The target is an antitoxin of the Phd/YefM family, from a type II toxin-antitoxin system. The site is a helical surface and the loop next to it, and the binder is an antibody Fv.

Target sequence: MTSKTEINARLEFWREALKALRKAYLALLDGGVKSYTLKDRELTLLDMPSLMKEIKEAEQKVDELKALASGGSRRKAVAVIPRDW

Starting design: VH: EVQLQESGPSLVKPSQTLSLTCSVTGDSINGLVWSWIRKFPGNKLEYMGYITIDGLIEYHPSLKSRISITRDTSKNQHYLQLSSVTTEDTATYYCANYSQGYWGEGTLVTVSA VL: DIVLTQSPATLSVTPGDSVSLSCRASQSVGKDLHWYQQKSHESPRLLIKYVSQSLSGIPSRFSGSGSGTDFTLSINSVETEDFGMYFCQQRDDWPYTFGGGTKLEIK

Predicted structure:
């Protein structure tokens, strides 16, 4: 069973991840950099399709966790646990 | 060279929706990130939000419940809607190409009864 | 929100003077700090992006420096067309924010 404290911690993690991914995406789109270092990854314009995919996946995680944090429905005795953390 | 032009009403009544259009023209640029920015009386600038060519959108947190930014790529236009306006929304509204720093001429919108 | 504090609010100078305009961020913005000029009855114009990268067509008398939280726009030998408002902007963290501006005016 996932506590509300754990849901909120996961939400904050994915919000920070989404923020970092969007910053990389906008920096590359801004036209002011030819590459962008995200942690230990160096990204270029060739990485934009995978970066956009990562952004959309992170957005989905945030949306799922927001629903759980706001009291989203849980089945009695068989709590639905998100497949991804 | 890219040219941006805002259009829409210059006077809006309180509680109505402010609707503006940004038309983009130019021979060589498809804007990748498009923004709406407003300048209040007293020279305070506020970055209201943006939309990217891939549909990524962010809105200023103070506007999030009232703002909508949309785009029609076939017309090279993007749009601002701001609902439930008050006199505090009186400002000059600019559209801008985020990455190149191109700005429209701006349009003064006055919210008054 | 990252607050950008510009100082001074007004700077009165004689053409030919060299000046420095300050922008201070409430937290580090790395090098994601940009400078705009707005003359009377005109739209803002981007002068310098990423602290020190001048846009094409910007006179060489404009230069930028700094990093982290402290940034400077320098104008060597101010010309009469330079009078107006100057804004710094950060794009490091959403929402993106502008400073309150420095008015450069003739003494």
């Amino acid at each position: 069973m996932t506590s509300k404290t754990e849901i909120n911690a996961r939400l904050e993690f994915w919000r920070e991840a989404l923020k970092a991914l969007r910053k990389a995406y906008l920096a590359l789109l801004d036209g002011g950099v030819k590459s962008y270092t995200l942690k230990d990854r160096e990204l270029t314009l060739l990485d934009m399709p995978s970066l956009m995919k990562e952004i959309k996946e992170a957005e989905q995680k945030v949306d799922e966790l927001k629903a759980l944090a706001s009291g989203g429905s849980r089945r009695k005795a068989v709590a639905v646990i998100p497949r991804d953390w | 060279e890219v040219q941006l032009q805002e259009s829409g009403p210059s006077l809006v009544k309180p509680s109505q929706t402010l609707s503006l259009t940004c038309s983009v023209t130019g021979d060589s640029i498809n804007g990748l990130v498009w923004s709406w920015i407003r300048k209040f009386p007293g020279n305070k600038l506020e970055y209201m939000g943006y939309i990217t060519i891939d549909g990524l959108i962010e809105y200023h947190p103070s506007l999030k419940s009232r703002i909508s930014i949309t785009r029609d790529t076939s017309k090279n236009q993007h749009y601002l809607q701001l609902s439930s306006v008050t006199t505090e929304d009186t400002a000059t509204y600019y559209c801008a190409n985020y990455s190149q720093g191109y700005w429209g001429e701006g349009t003064l919108v006055t919210v008054s009864a | 929100d990252i607050v950008l504090t510009q100082s001074p609010a007004t700077l009165s100078v004689t053409p030919g003077d060299s000046v420095s305009l300050s922008c201070r961020a409430s937290q580090s913005v790395g090098k994601d700090l940009h400078w705009y000029q707005q003359k009377s009855h005109e739209s803002p114009r981007l002068l310098i992006k990423y602290v020190s990268q001048s846009l094409s067509g910007i006179p060489s008398r404009f230069s930028g420096s700094g990093s982290g939280t402290d940034f400077t726009l320098s104008i060597n030998s101010v010309e009469t067309e330079d009078f107006g408002m100057y804004f710094c902007q950060q794009r490091d963290d959403w929402p993106y924010t502008f400073g309150g501006g420095t008015k450069l005016e003739i003494k």

Numbering runs sequentially along each chain. All structures here are computed, and every statement about binding comes from a prediction rather than a measurement.

At the start, the heavy chain covers the target's hydrophobic Y25, L26, L29 and M52 and reaches R22 and D30, while the light chain forms salt bridges with K19, K23 and D30. Each step is compared with the template, meaning the best design so far.

The first step is heavy D54Y/L56E. D54 hydrogen-bonds to target Y25 and touches M52, while L56 lies against R22 and Y25. What the pair produces is essentially unaltered predicted binding. The binder shifts, Y54 spreads over Y25, L29, M48 and M52, and E56 pairs with K56. These gains may just offset the lost hydrogen bond.

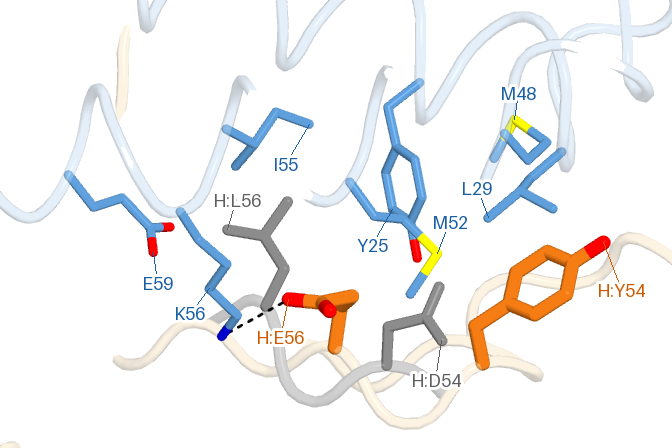
Heavy D54Y/L56E near Y25, M52 and K56, with old side chains gray, new ones orange and target residues blue. Throughout, dashed lines are the polar contacts of just the one model drawn; the text counts only contacts that most of the models share.

Heavy L32M/D54W replaces the leucine resting on target L29 and the same Y25-bonded aspartate. Modelled binding is about the same. M32 keeps the L29 contact, and W54 covers Y25, L29 and M48 without the hydrogen bond, so bulk alone seems to buy little.

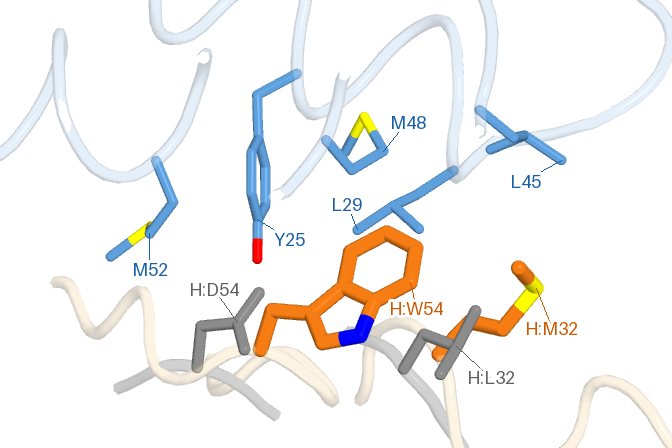
Heavy D54W/L32M beside target Y25, L29 and M48.

In heavy Y50F/Y98G, the outgoing tyrosines touch target L26 and D30, respectively. According to the structural model, binding is largely unaffected. F50 still meets L26, while G98 only grazes D30. Neither the Y50 hydroxyl nor the Y98 ring looks essential in this design.

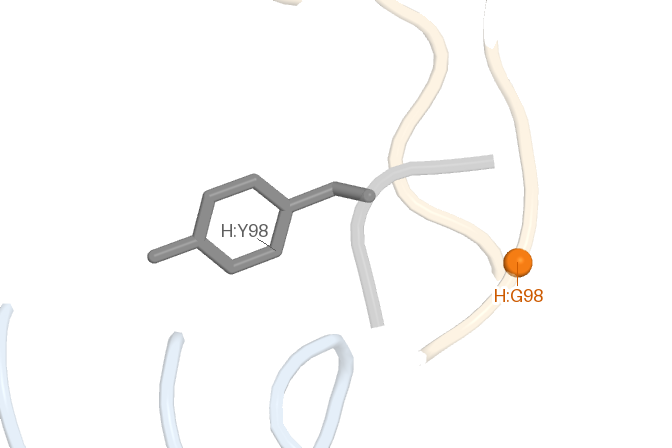
Heavy Y98G, with the old binder laid onto the new pose and no target residue close enough to draw.

Heavy L32K/S99G changes the residues lying against target L29 and D30. This variant is predicted to bind more tightly and becomes the template. K32 touches both, and K32, V33 and G99 now hydrogen-bond to D30 through backbone contacts. Lysine's long stem can stand in for leucine, and glycine may let D30 settle closer, though their shares cannot be separated.

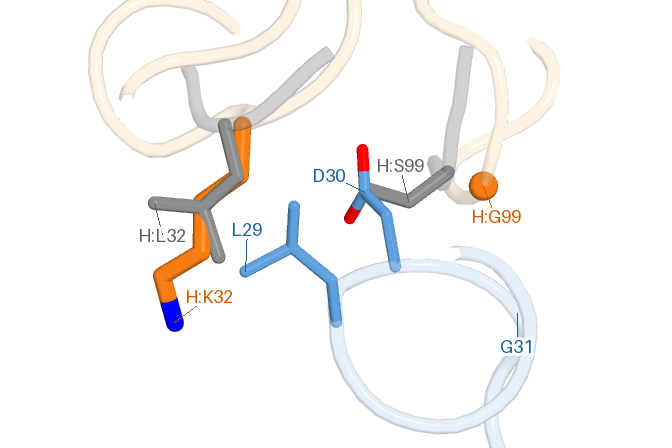
Heavy S99G/L32K around target L29, D30 and G31.

Next is heavy G31L/K32L, where G31 skims target D30 and K32 holds L29 and D30. The complex is expected to form less readily. L31 finds no lasting partner and L32 keeps only L29. Heavy N97 and Y98 pick up bonds to D30, but apparently cannot replace those lost from positions 32 and 99.

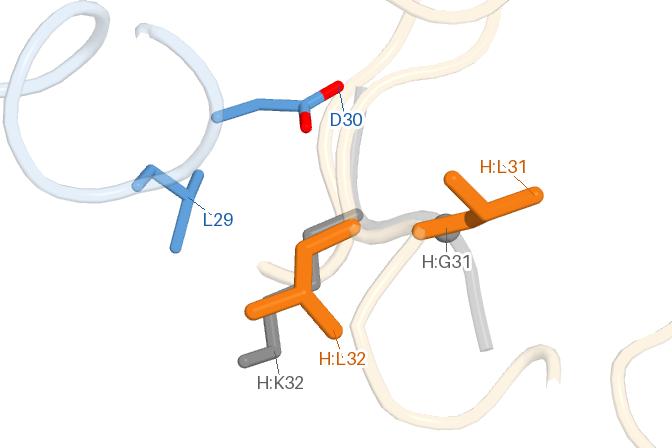
Heavy K32L/G31L next to target L29 and D30.

Heavy K32R/L56F alters that same lysine and a leucine now sitting against target Y25, M52 and I55. The result is weaker predicted binding. The binder moves, R32 loses its hold, F56 lies against R22, and heavy T52 and D54 lose their bonds to Y25. Arginine's charge evidently does not guarantee lysine's fit, although either substitution could cause the move.

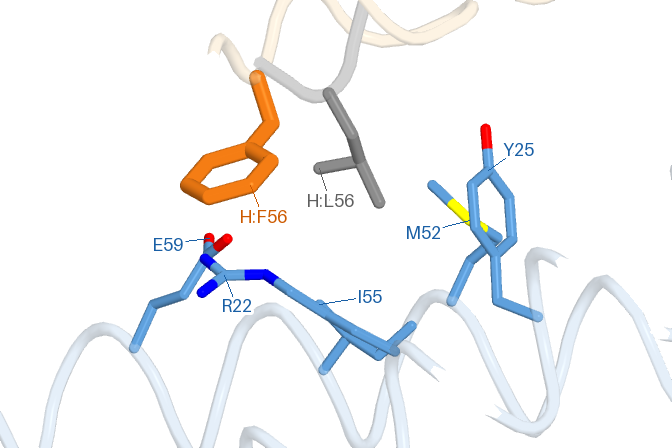
Heavy L56F among target R22, Y25, M52 and I55.

Heavy L56E/G99Q replaces that leucine again, along with the glycine bonded to target D30. Modelled binding suffers badly. No reliable placement emerges, so contacts cannot explain it. L56E was tolerated in the first step, which casts suspicion on G99Q, but the background differs.

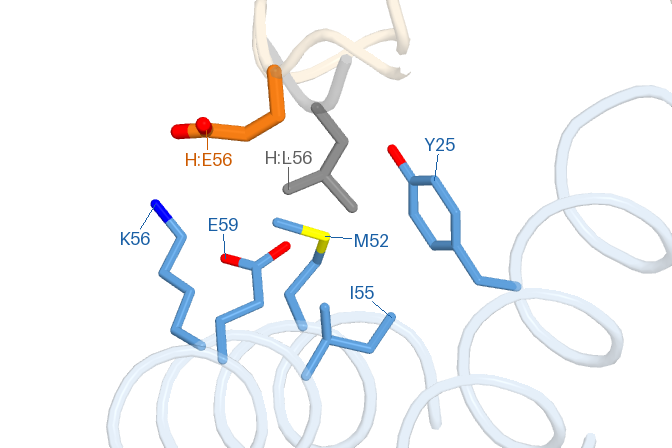
Heavy L56E laid onto the earlier design's pose, near target Y25, M52, I55 and K56.

In heavy D54H/light D92Q, the first aspartate bonds to target Y25 and touches M52, and the second forms a salt bridge with K23. The model predicts increased binding, and both substitutions join the template. H54 keeps the Y25 bond while lying against Y25, L29 and M52. Q92 hydrogen-bonds to K23, and heavy N97 gains a bond to D30. Histidine plausibly helps by offering a ring and a polar partner together.

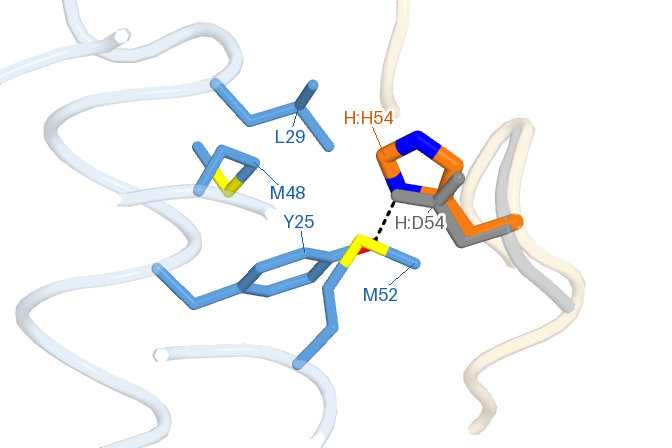
Heavy D54H beside target Y25, L29 and M52.

Heavy K32N/H54Y swaps the lysine on target L29 and D30 and the histidine on Y25, L29 and M52. The variant is predicted to bind far less tightly. N32 retains only L29, Y54 reaches M48 but makes no bond to Y25, and heavy V33 and N97 lose their D30 bonds. Weakening both polar anchors at once probably explains the size of the drop.

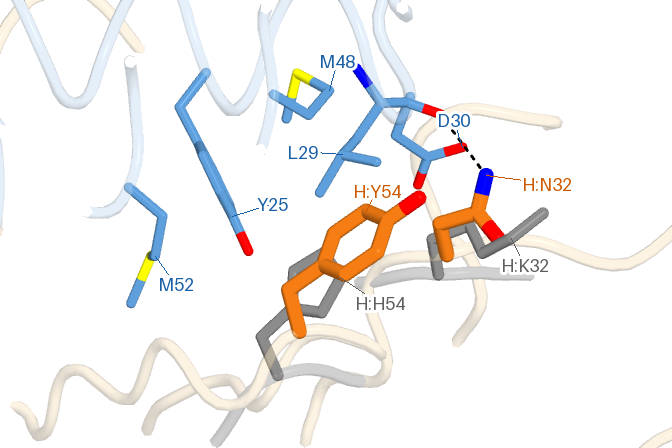
Heavy H54Y/K32N near target Y25, L29, D30 and M48.

Light D93N/Y96D changes an aspartate paired with target K19 and a tyrosine brushing L26. The modelled complex forms less readily. Neither new residue keeps a contact, and heavy K32 and V33 lose their D30 bonds. Removing a salt bridge and putting charge near a leucine are both plausible costs.

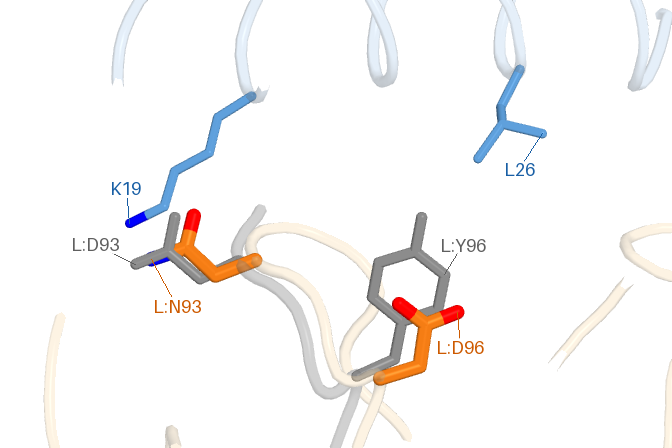
Light D93N/Y96D with target K19 and L26.

With heavy L56F/light Y96F, the starting points are a leucine on target Y25 and I55 and that same tyrosine near L26. The pair yields tighter predicted binding and is carried forward. F56 spans Y25, M52, I55 and K56, and F96 settles against L26. Both rings seem to suit these greasy surfaces. L56F fared differently alongside K32R, so its value likely depends on the binder staying in place.

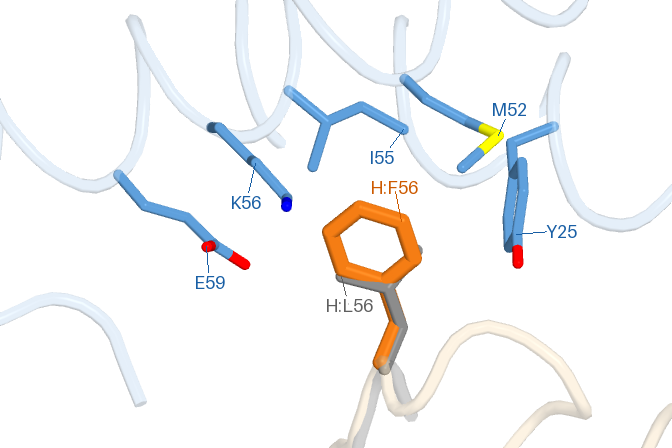
Heavy L56F against target Y25, M52, I55 and K56.

Heavy H54N/light Y50W replaces the Y25-bonded histidine and a tyrosine that bonds to the target's G31 backbone and touches V33. Predicted binding suffers severely. The binder shifts, N54 makes only glancing contacts, and W50 meets A27 and V33 without the G31 bond. Heavy T52 and K32 lose hydrogen bonds too, suggesting that the original pair helps position the whole interface.

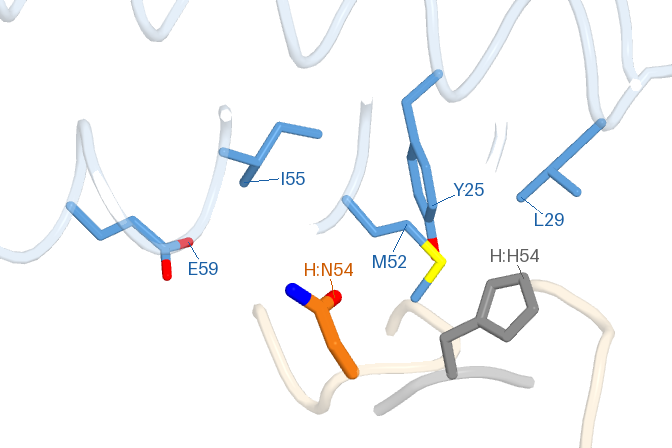
Heavy H54N near target Y25, M52, I55 and E59.

Heavy K32N/F56V shortens the lysine on target L29 and D30 and the ring spanning Y25, M52, I55 and K56. In the model, binding decreases sharply. N32 touches D30 without bonding to it, and V56 reaches only Y25. Both look too short for their jobs.

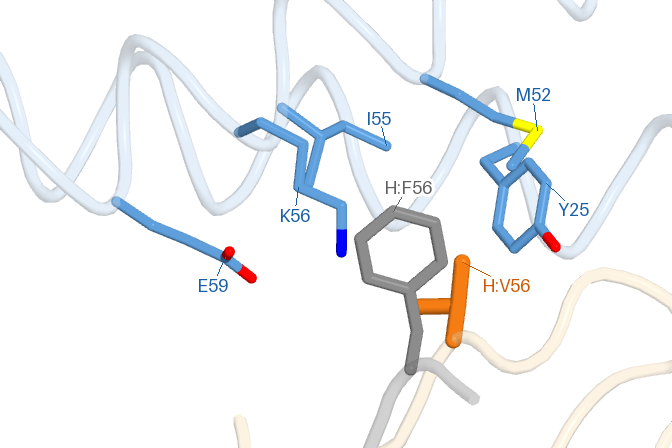
Heavy F56V with target Y25, M52, I55 and K56.

Heavy K32L/V33I changes neighbours that both touch target L29 and bond to D30, with V33 also meeting L26. This variant is expected to bind less tightly. Most hydrophobic contact survives, but positions 32, 33 and 99 all lose their D30 bonds, which is the likely cost.

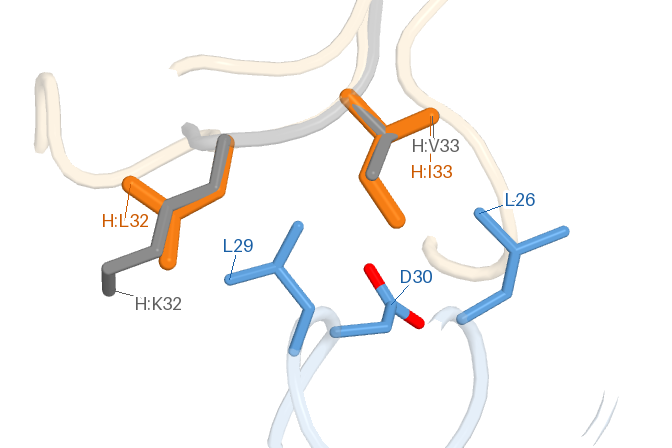
Heavy V33I/K32L beside target L26, L29 and D30.

Heavy V33K/light D32Q targets that valine on L26, L29 and D30, plus an aspartate paired with target K23. The complex is predicted to form much less readily. K33 keeps only L26, Q32 disengages, and heavy K32 lets go of D30. A long charged chain probably fits poorly among the leucines, and the lost salt bridge may add to the damage.

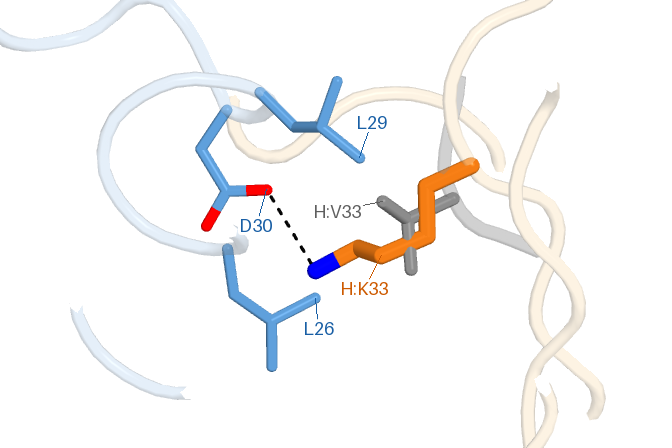
Heavy V33K near target L26, L29 and D30.

In heavy E58K/light R91F, the glutamate forms a salt bridge with target R22, and the arginine by now only brushes K23. What this produces is weaker modelled binding. K58 puts a positive charge beside R22, while F91 stays marginal. The target's terminal W85 makes new contacts with the heavy chain, but these apparently do not offset the charge reversal and loosened contacts with L29, D30 and I55.

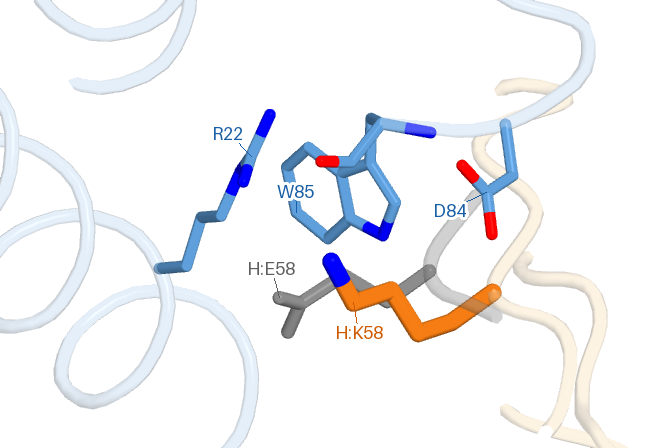
Heavy E58K with target R22, D84 and W85.

Heavy K32R/T52F revisits the lysine on target L29 and D30 and replaces a threonine that bonds to Y25 and touches L29. Predicted binding falls steeply. F52 contacts Y25, L26, M52 and I55, but the binder is displaced, R32 has no stable partner, and heavy V33 leaves L29 and D30. The ring may be too large, though the earlier K32R variant also moved.

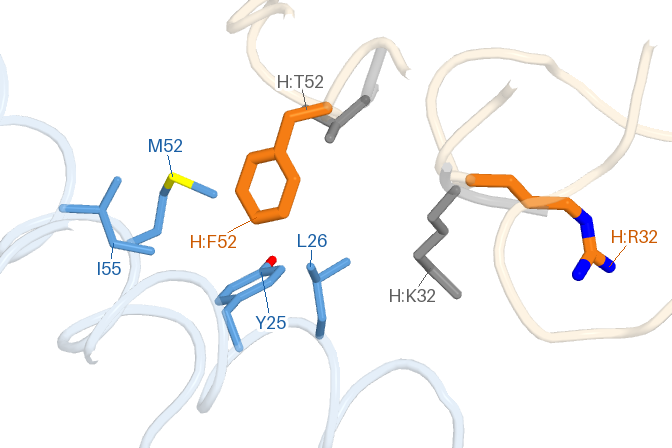
Heavy T52F/K32R, with the old binder laid onto the new pose, near target Y25, L26, M52 and I55.

Heavy G31K/G99R replaces one glycine that skims target D30 and another that bonds to it. The model predicts decreased binding. K31 finds no partner, and although R99 bonds to the D30 backbone, heavy K32 and V33 lose their bonds there. Larger side chains probably disturb the close fit, even with a complementary charge.

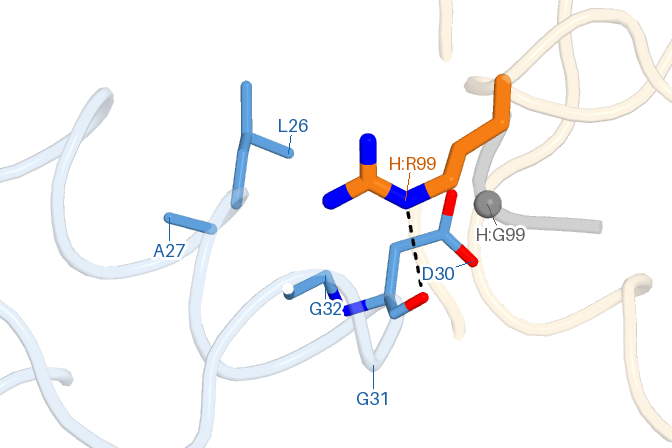
Heavy G99R near target A27, D30 and G31.

The best design overall carries heavy L32K/D54H/L56F/S99G and light D92Q/Y96F. It is predicted to bind far better than the start, with moderate confidence in the modelled interface.

Final design: VH: EVQLQESGPSLVKPSQTLSLTCSVTGDSINGKVWSWIRKFPGNKLEYMGYITIHGFIEYHPSLKSRISITRDTSKNQHYLQLSSVTTEDTATYYCANYGQGYWGEGTLVTVSA VL: DIVLTQSPATLSVTPGDSVSLSCRASQSVGKDLHWYQQKSHESPRLLIKYVSQSLSGIPSRFSGSGSGTDFTLSINSVETEDFGMYFCQQRQDWPFTFGGGTKLEIK

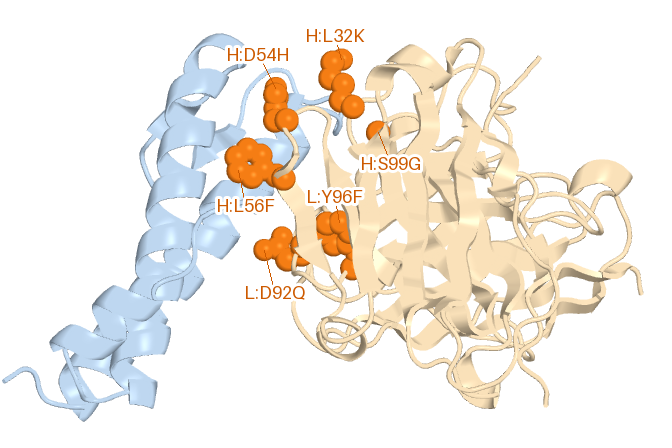
The final complex, with the target pale blue, the binder pale orange and side chains that differ from the start as orange spheres.

For this target, the predictions favor a close fit around L29 and D30, with lysine at heavy 32, valine at 33 and glycines at 31 and 99. Target Y25 suits hydrogen bonds from a small heavy T52 and from H54, whose ring also covers nearby hydrophobic residues. Phenylalanine fits at heavy 56, over M52 and I55, and at light 96, against L26. Around the rim, the predictions favor acids at heavy 58, light 32 and light 93, facing R22, K23 and K19, and light Y50 bonded to the G31 backbone. Light 92 can be neutral.

Because the substitutions came in pairs, these individual preferences remain inferences. The patterns to avoid are replacing heavy K32, crowding D30, shrinking heavy 56, removing those rim acids, and adding bulk at the expense of the hydrogen bonds to Y25 and D30.